The starting design was a nanobody modelled against an SMI1 / KNR4 family protein from Planctomycetota.

Target: MSNEHLPKLLEIPRGGSPPFEGNWRSVEQPLGLALPGSYKTLVDRFGASTWADFLHVLSPFDEEYNLQDVGRQVIEADKVSRSKFPSHYPLPLFPEAGGLLPWAVTDNGDVLYFITRGPADDWPTLIKGPRAPEFEVSFLAPAMLAYRIAAGFYRSTILPEL

Starting nanobody: QVQLVESGGGLVQPGGSLRLSCAASGSTSRINTMGWYRQAPGKQRELVAHILNEDRTAYADSVKGRFTISRDNAKNTVYLQMNSLKPEDTAVYYCNEDGQVSNIEELLNLRGYDSWGQGTQVTVSS

In silico complex, binder last:
Amino acid sequence: MSNEHLPKLLEIPRGGSPPFEGNWRSVEQPLGLALPGSYKTLVDRFGASTWADFLHVLSPFDEEYNLQDVGRQVIEADKVSRSKFPSHYPLPLFPEAGGLLPWAVTDNGDVLYFITRGPADDWPTLIKGPRAPEFEVSFLAPAMLAYRIAAGFYRSTILPEL
Amino acid sequence: QVQLVESGGGLVQPGGSLRLSCAASGSTSRINTMGWYRQAPGKQRELVAHILNEDRTAYADSVKGRFTISRDNAKNTVYLQMNSLKPEDTAVYYCNEDGQVSNIEELLNLRGYDSWGQGTQVTVSS
Repeated sequence: MSNEHLPKLLEIPRGGSPPFEGNWRSVEQPLGLALPGSYKTLVDRFGASTWADFLHVLSPFDEEYNLQDVGRQVIEADKVSRSKFPSHYPLPLFPEAGGLLPWAVTDNGDVLYFITRGPADDWPTLIKGPRAPEFEVSFLAPAMLAYRIAAGFYRSTILPEL
Repeated sequence: QVQLVESGGGLVQPGGSLRLSCAASGSTSRINTMGWYRQAPGKQRELVAHILNEDRTAYADSVKGRFTISRDNAKNTVYLQMNSLKPEDTAVYYCNEDGQVSNIEELLNLRGYDSWGQGTQVTVSS
């Protein structure tokens, strides 16, 4: 996505803009979870989208940046790493209750996960780089977090300066 | 237990000035970005300004040149200096912060993570 679309992320409310398109029921039923409205609206408007040539938002409706497929691959790698380094993974991994569910990835291999505890619109995002114990948690809604990262208004010890 | 308290709103004539303050109490281990938003009746909440540091600020086009955002990191407080106020600036003004945690104990004790205050009314009318 070119930078001209960045201001449109600011238009997405914390709870998103229902009604939701793209067969969201058929996504959420197998997951056993409702997804955040901000995330669903982001995907409805932009699909699987790339921001600042770096941040890739996953979509359950995209073949390449697929929420379920990429999420599964990430979680399987996380499980292998957890078996070797259990102290690096103090939170559960989806589908474990309250588990981390990937929703975006970066070109450096960083992952943005929903922390799936409590109401979906209140889920924080955990940000973690590959094979390291460090993490950050943001309480911004998904579209606002994507905006802040892509527009250079997100200070991080994990993500690079953009 | 993060609480945001906005203050400094009021009734002012067109062309007047107000200074809004937003103090964060019970903060997370690190505050990232702070901002001001506003919501007029019947409208969606819109960004007014946000600040990462003194050199990284952004403003809505409708307030550029009239409003200045600043922060005092020692007090966990953000300010919005509003000059040349117009009737169109009438709204409830909210501050927001992105509190970050990178410690599991803080994450498990997610008490008081409220990213929005109750707002402060600004009314610009003659």

The binder's CDR1 and CDR2 gathered around target residues 147 to 155, its CDR3 lay along the target strand carrying Val137, and its framework residues Tyr37 and Leu47 met target helices. Numbering is sequential along each chain, not by an antibody scheme. All structures and binding outcomes here were computed predictions, not assay measurements.

The first round made two CDR3 swaps, Gln100→Arg and Ile104→Lys. Gln100 had hydrogen-bonded to the target's Tyr154 and Arg155 backbone, while Ile104 rested on target Pro90 and Leu91. In short, predicted binding was far better. Arg100 kept the backbone bond and added a salt bridge to target Glu136, and Lys104 bonded to the backbone of target Ser87. Either long, positive side chain could have supplied the gain, and both entered the parent sequence.

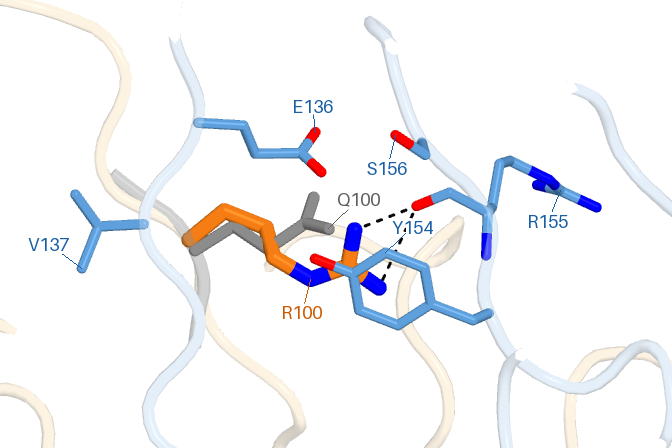
Gln100→Arg beside target Glu136, Tyr154 and Arg155, with the old side chain gray, the new one orange and target residues blue. The close-ups each come from a single predicted structure, whose polar contacts are dashed; the text follows the consensus of the predictions, so the two can differ.

Next came Asp98→Gln and Asp114→Trp in CDR3. The aspartates had formed salt bridges with target Arg148 and Arg14, respectively, though Asp114 also lay near target Asp122. Against the parent sequence, computed binding was judged far worse. No reliable pose emerged, perhaps because both arginines lost their negative partners.

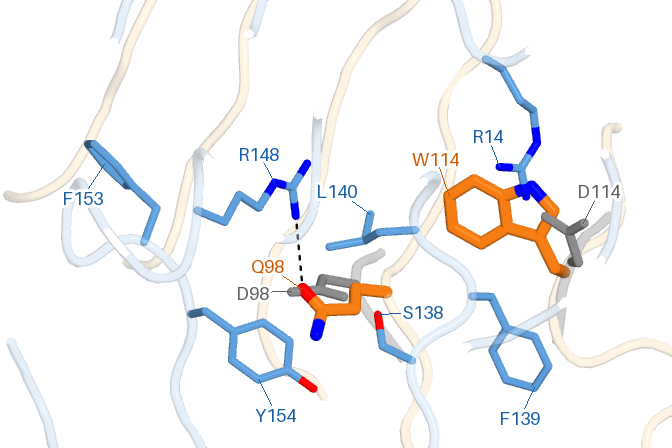
Asp98→Gln and Asp114→Trp with target Arg14, Leu140 and Arg148.

Round three tried His50→Asn and Thr57→Trp in CDR2. His50 had nestled against target Tyr147, Arg148 and Phe153, hydrogen-bonding to the arginine, whereas Thr57 only grazed Phe153. The pair sharply reduced predicted binding. The binder could not be placed with confidence; asparagine may have underfilled the histidine's site, or tryptophan crowded its edge.

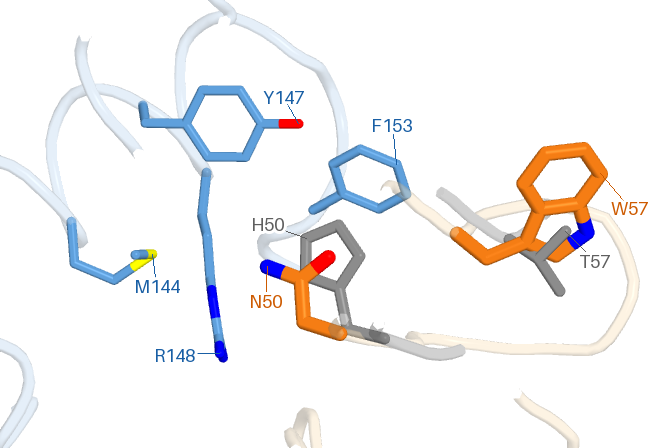
His50→Asn and Thr57→Trp with target Tyr147, Arg148 and Phe153.

Thr33→Ser in CDR1 was paired with Tyr113→Glu in CDR3. Thr33 had touched target Arg148 and bonded to the Phe153 backbone, and Tyr113 had leaned on target Phe139. The modelled interface was plausibly much less stable. Without a dependable pose, I could only suspect the lost methyl group or the charge placed beside a hydrophobic ring.

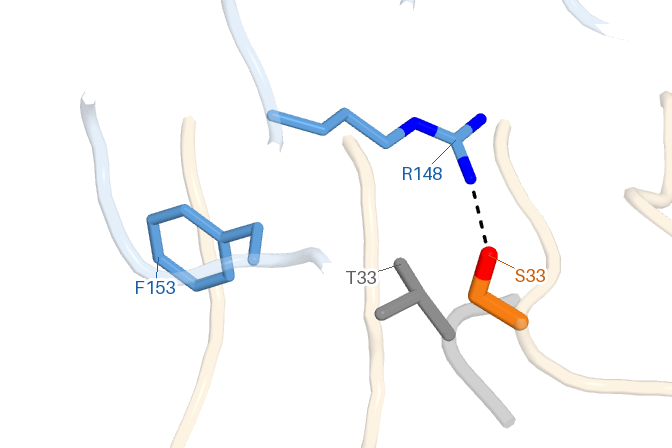
Thr33→Ser with target Arg148 and Phe153.

Round five combined Arg100→Tyr with Leu110→Phe, changing the partner of target Glu136 and a CDR3 leucine lying against target Phe139. The prediction, put briefly, was far worse. The pose was uncertain, but tyrosine could not have kept the salt bridge, and phenylalanine may have fitted poorly.

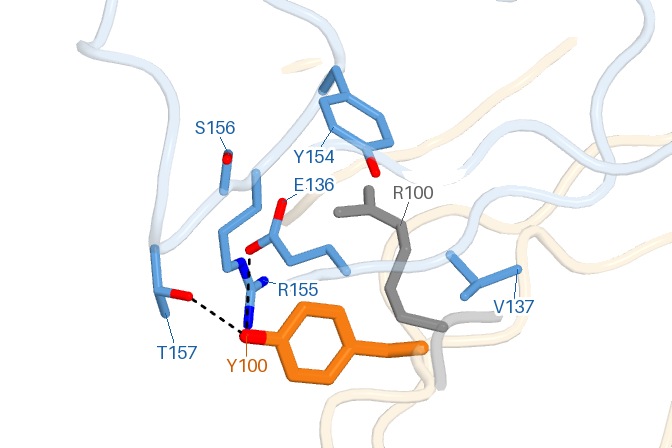
Arg100→Tyr with target Glu136, Tyr154 and Arg155.

Arg100→Val and Tyr113→Phe also altered residues facing target Glu136 and Phe139. This variant's predicted binding fell far below the parent's. Phe113 still met Phe139, and Val100 touched Glu136, but the salt bridge and the bond to target Arg155 were gone. Binder His50 and Asp98 also lost their polar links to target Arg148, suggesting a disturbance beyond the swapped sites.

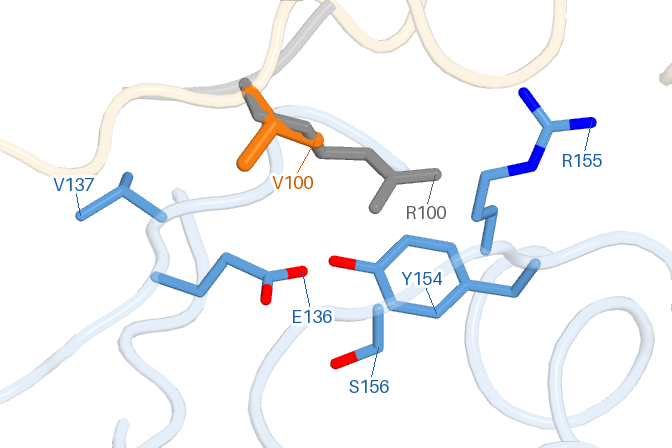
Arg100→Val with target Glu136, Tyr154 and Arg155.

Round seven brought Leu107→Met and Asp114→Pro in CDR3. Leu107 had sat among target Pro90, Leu91 and Phe135, and Asp114 had paired with target Arg14. The effect was to reduce expected binding. Methionine kept those hydrophobic contacts and added target Val137, but proline merely brushed target Phe139. The lost salt bridge or proline's constrained backbone seemed the likelier cost.

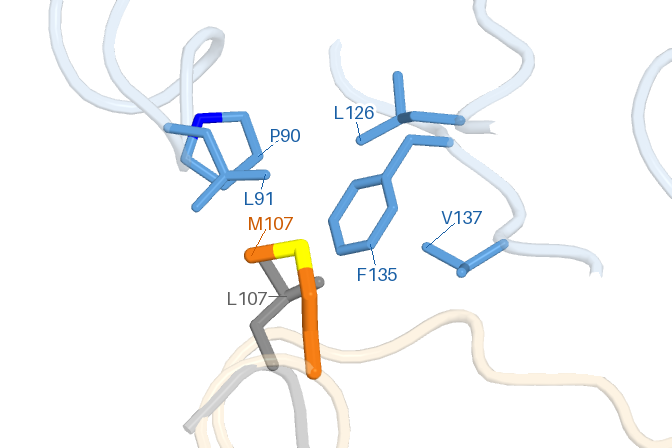
Leu107→Met with target Pro90, Leu91, Phe135 and Val137.

Ile31→Val in CDR1 came with Ser102→Thr in CDR3. Ile31 had contacted target Arg155, bonding to it through its own backbone, while Ser102 skimmed target Phe135 and Glu136. The computed interface was plausibly more stable. Thr102 now pressed against Glu136, although Val31 hardly reached Arg155. Threonine's extra methyl may have snugged the fit, but the contacts did not clearly explain the gain. Both swaps joined the parent sequence.

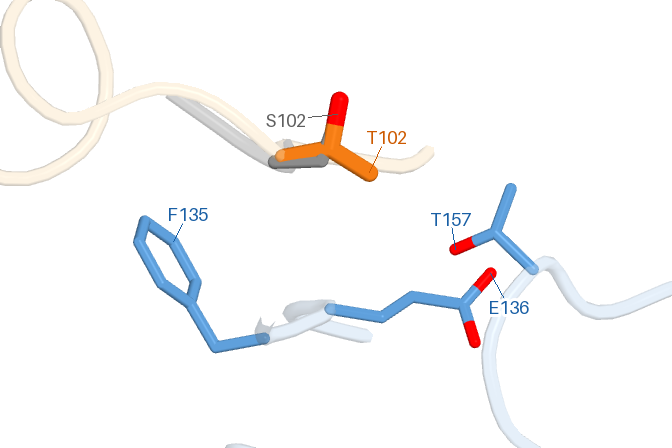
Ser102→Thr with target Phe135, Glu136 and Thr157.

Round nine tested Leu52→Glu with Tyr113→Phe. Leu52, in CDR2, had lain across target Phe153 and Arg155, and Tyr113 against target Phe139. I would sum up the prediction as far worse. No convincing pose formed. Despite the nearby arginine, glutamate probably suited the Phe153 surface poorly, though the loss of the tyrosine hydroxyl, shared with round six, could also have mattered.

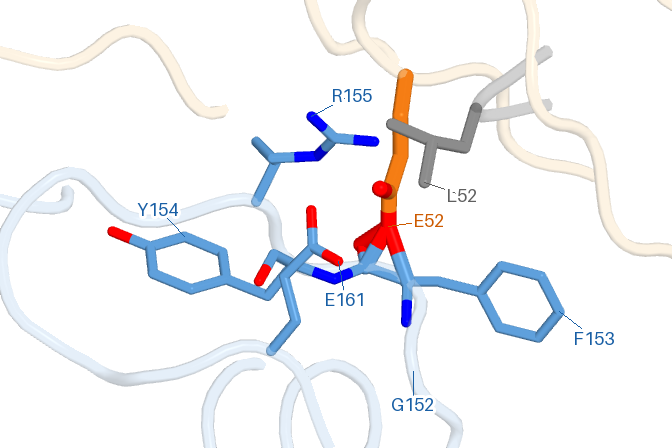
Leu52→Glu with target Phe153, Arg155 and Glu161.

Thr33→Ser then returned alongside Leu52→Asn. The old residues had both met target Phe153, one at its backbone and the other by packing. Compared with the parent sequence, modelled binding was judged much weaker. The placement was unresolved, but both swaps removed nonpolar surface that this target loop may have needed.

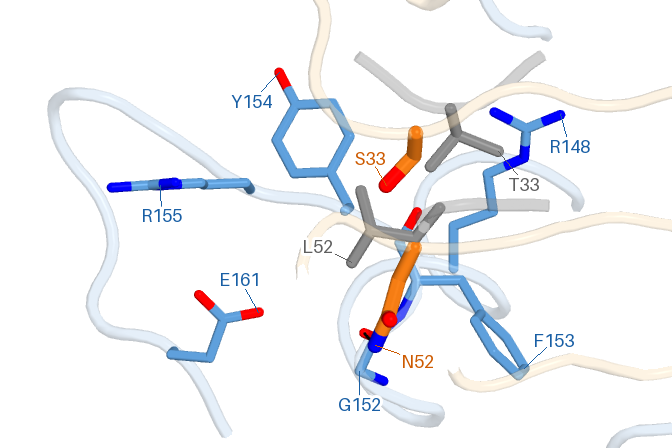
Thr33→Ser and Leu52→Asn with target Arg148, Phe153 and Arg155.

Round eleven made Gly99→Ser and Leu110→Thr in CDR3. Gly99 had lightly touched target residues 137 to 139, and Leu110 had rested on Phe139. Together they greatly lowered predicted binding. The new residues kept the same neighbours, but the binder shifted, losing contacts from Leu47, His50 and Leu52. A side chain in glycine's place, or the shorter reach of threonine, may have reseated it.

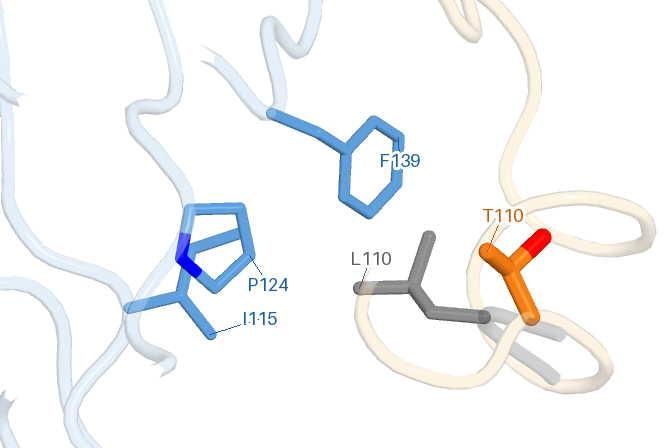
Leu110→Thr with target Ile115, Pro124 and Phe139.

Arg100→Gln restored a starting residue and was coupled with Asn103→Ser. Arg100 had bridged to target Glu136, while Asn103 scarcely met target Phe135. The predicted interface was plausibly less stable. Gln100 bonded to the target's Tyr154 and Arg155 backbone, and Ser103 stayed peripheral. That pointed to the missing charge pair, although binder Lys104 also lost its bond to target Ser87.

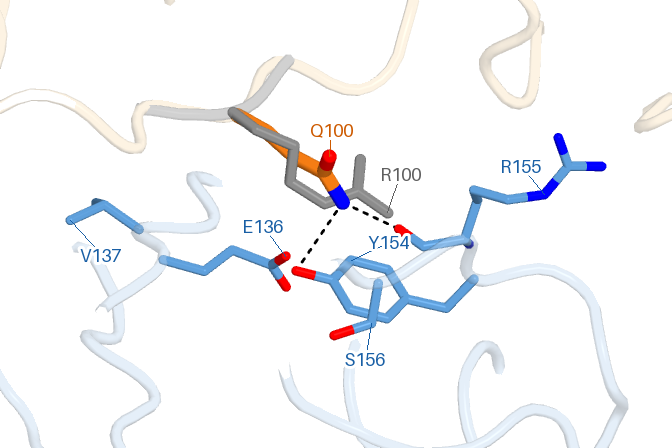
Arg100→Gln with target Glu136, Tyr154 and Arg155.

Round thirteen tried His50→Ile and Arg56→Leu in CDR2. Both old residues had touched target Phe153, with His50 bonding to target Arg148 and Arg56 to the backbone of target Gly152. The computed verdict was much worse. There was no trustworthy pose to inspect, but neither aliphatic side chain could make those hydrogen bonds, so hydrophobicity alone seemed insufficient here.

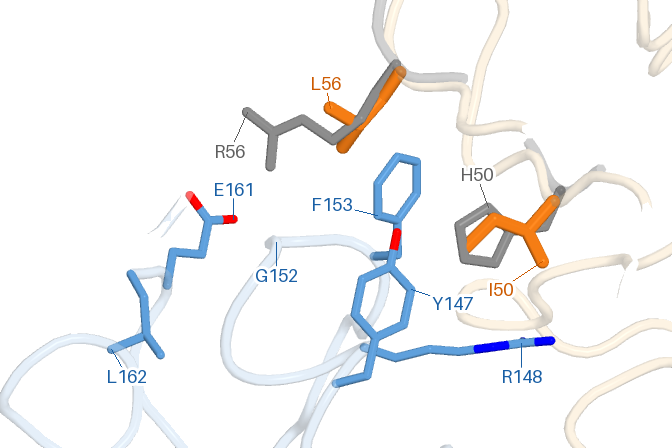
His50→Ile and Arg56→Leu with target Arg148, Gly152 and Phe153.

Asp98→Asn and Asn103→Asp moved a negative charge along CDR3. Asp98 had touched target Leu140 and Tyr154 while pairing with Arg148, and Asn103 had grazed target Phe135. Expected binding was rated far below the parent's. Of the aspartate's contacts, Asn98 kept only Leu140, and Asp103 gained none. Since asparagine is close to aspartate in size, the charge at 98 probably mattered.

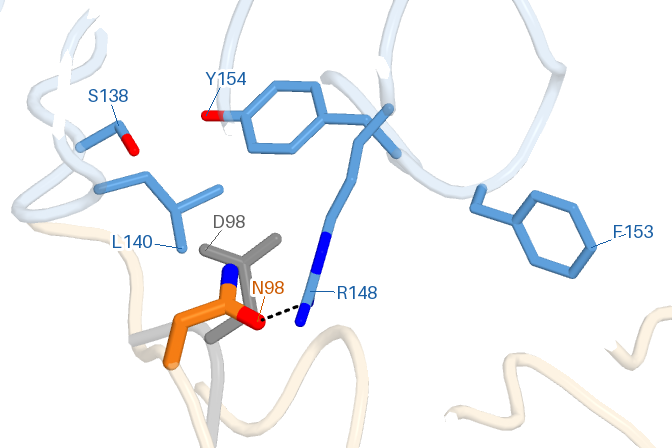
Asp98→Asn with target Leu140, Arg148 and Tyr154.

Round fifteen paired Thr57→Tyr, at the fringe of target Phe153, with Arg100→Leu, at the bridge to target Glu136. These swaps reduced modelled binding. Tyr57 remained marginal, and Leu100 lay against target Tyr154 without either of arginine's polar links. Nonpolar contact apparently did not make up for them.

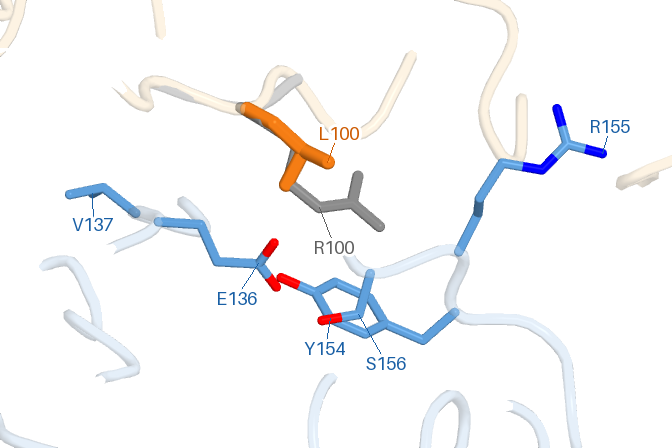
Arg100→Leu with target Glu136, Tyr154 and Arg155.

Asp98→Tyr and Arg100→Tyr replaced the charged partners of target Arg148 and Glu136. The resulting interface was predicted to be far less stable. Tyr98 met target Phe139 and Leu140, and Tyr100 met target Glu136 and Thr157. The rings found surfaces to lie on, but probably could not repay the lost salt bridges.

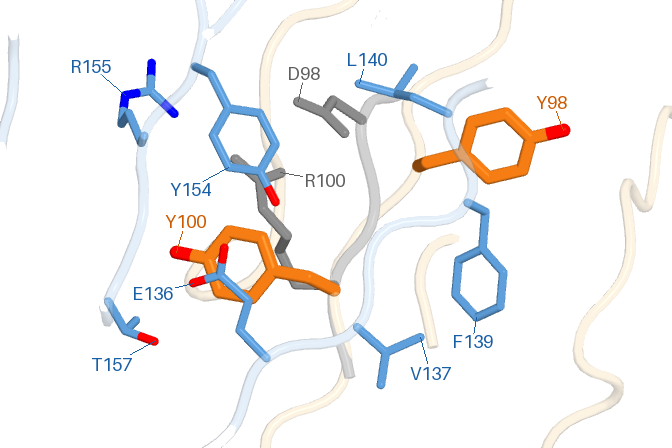
Asp98→Tyr and Arg100→Tyr with target Glu136, Phe139, Leu140 and Thr157.

The best design was the parent sequence from round eight, carrying Ile31→Val, Gln100→Arg, Ser102→Thr and Ile104→Lys. Its predicted binding was far better than the start's, and its interface was modelled with moderate confidence.

Final nanobody: QVQLVESGGGLVQPGGSLRLSCAASGSTSRVNTMGWYRQAPGKQRELVAHILNEDRTAYADSVKGRFTISRDNAKNTVYLQMNSLKPEDTAVYYCNEDGRVTNKEELLNLRGYDSWGQGTQVTVSS

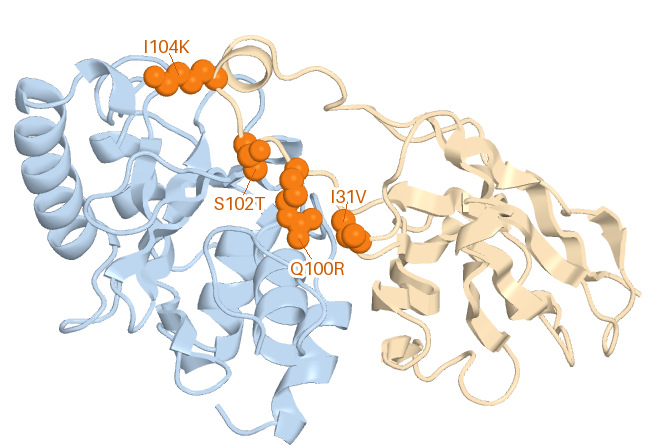
The final complex, with the target pale blue, the binder pale orange and side chains that differ from the start as orange spheres.

Because swaps came in pairs, each position's role remained an inference. The predictions favored complementary charges on CDR3: arginine at 100 for target Glu136, aspartate at 98 for target Arg148 and, less certainly, aspartate at 114 for target Arg14. Around the target's Arg148 and Phe153, they favored binder Thr33, His50 and Arg56, which combined packing with hydrogen bonds, beside a nonpolar Leu52.

Elsewhere, the favored binder paired its Val101 backbone with target Val137, set Thr102 against target Glu136, and reached target Ser87 with Lys104. Its Leu107 covered the target's Pro90, Leu91 and Phe135, while its Leu110 and Tyr113 covered target Phe139. The predictions argued against neutralizing the salt bridges, making the hydrophobic contacts polar, or trading hydrogen-bonding side chains for nonpolar bulk.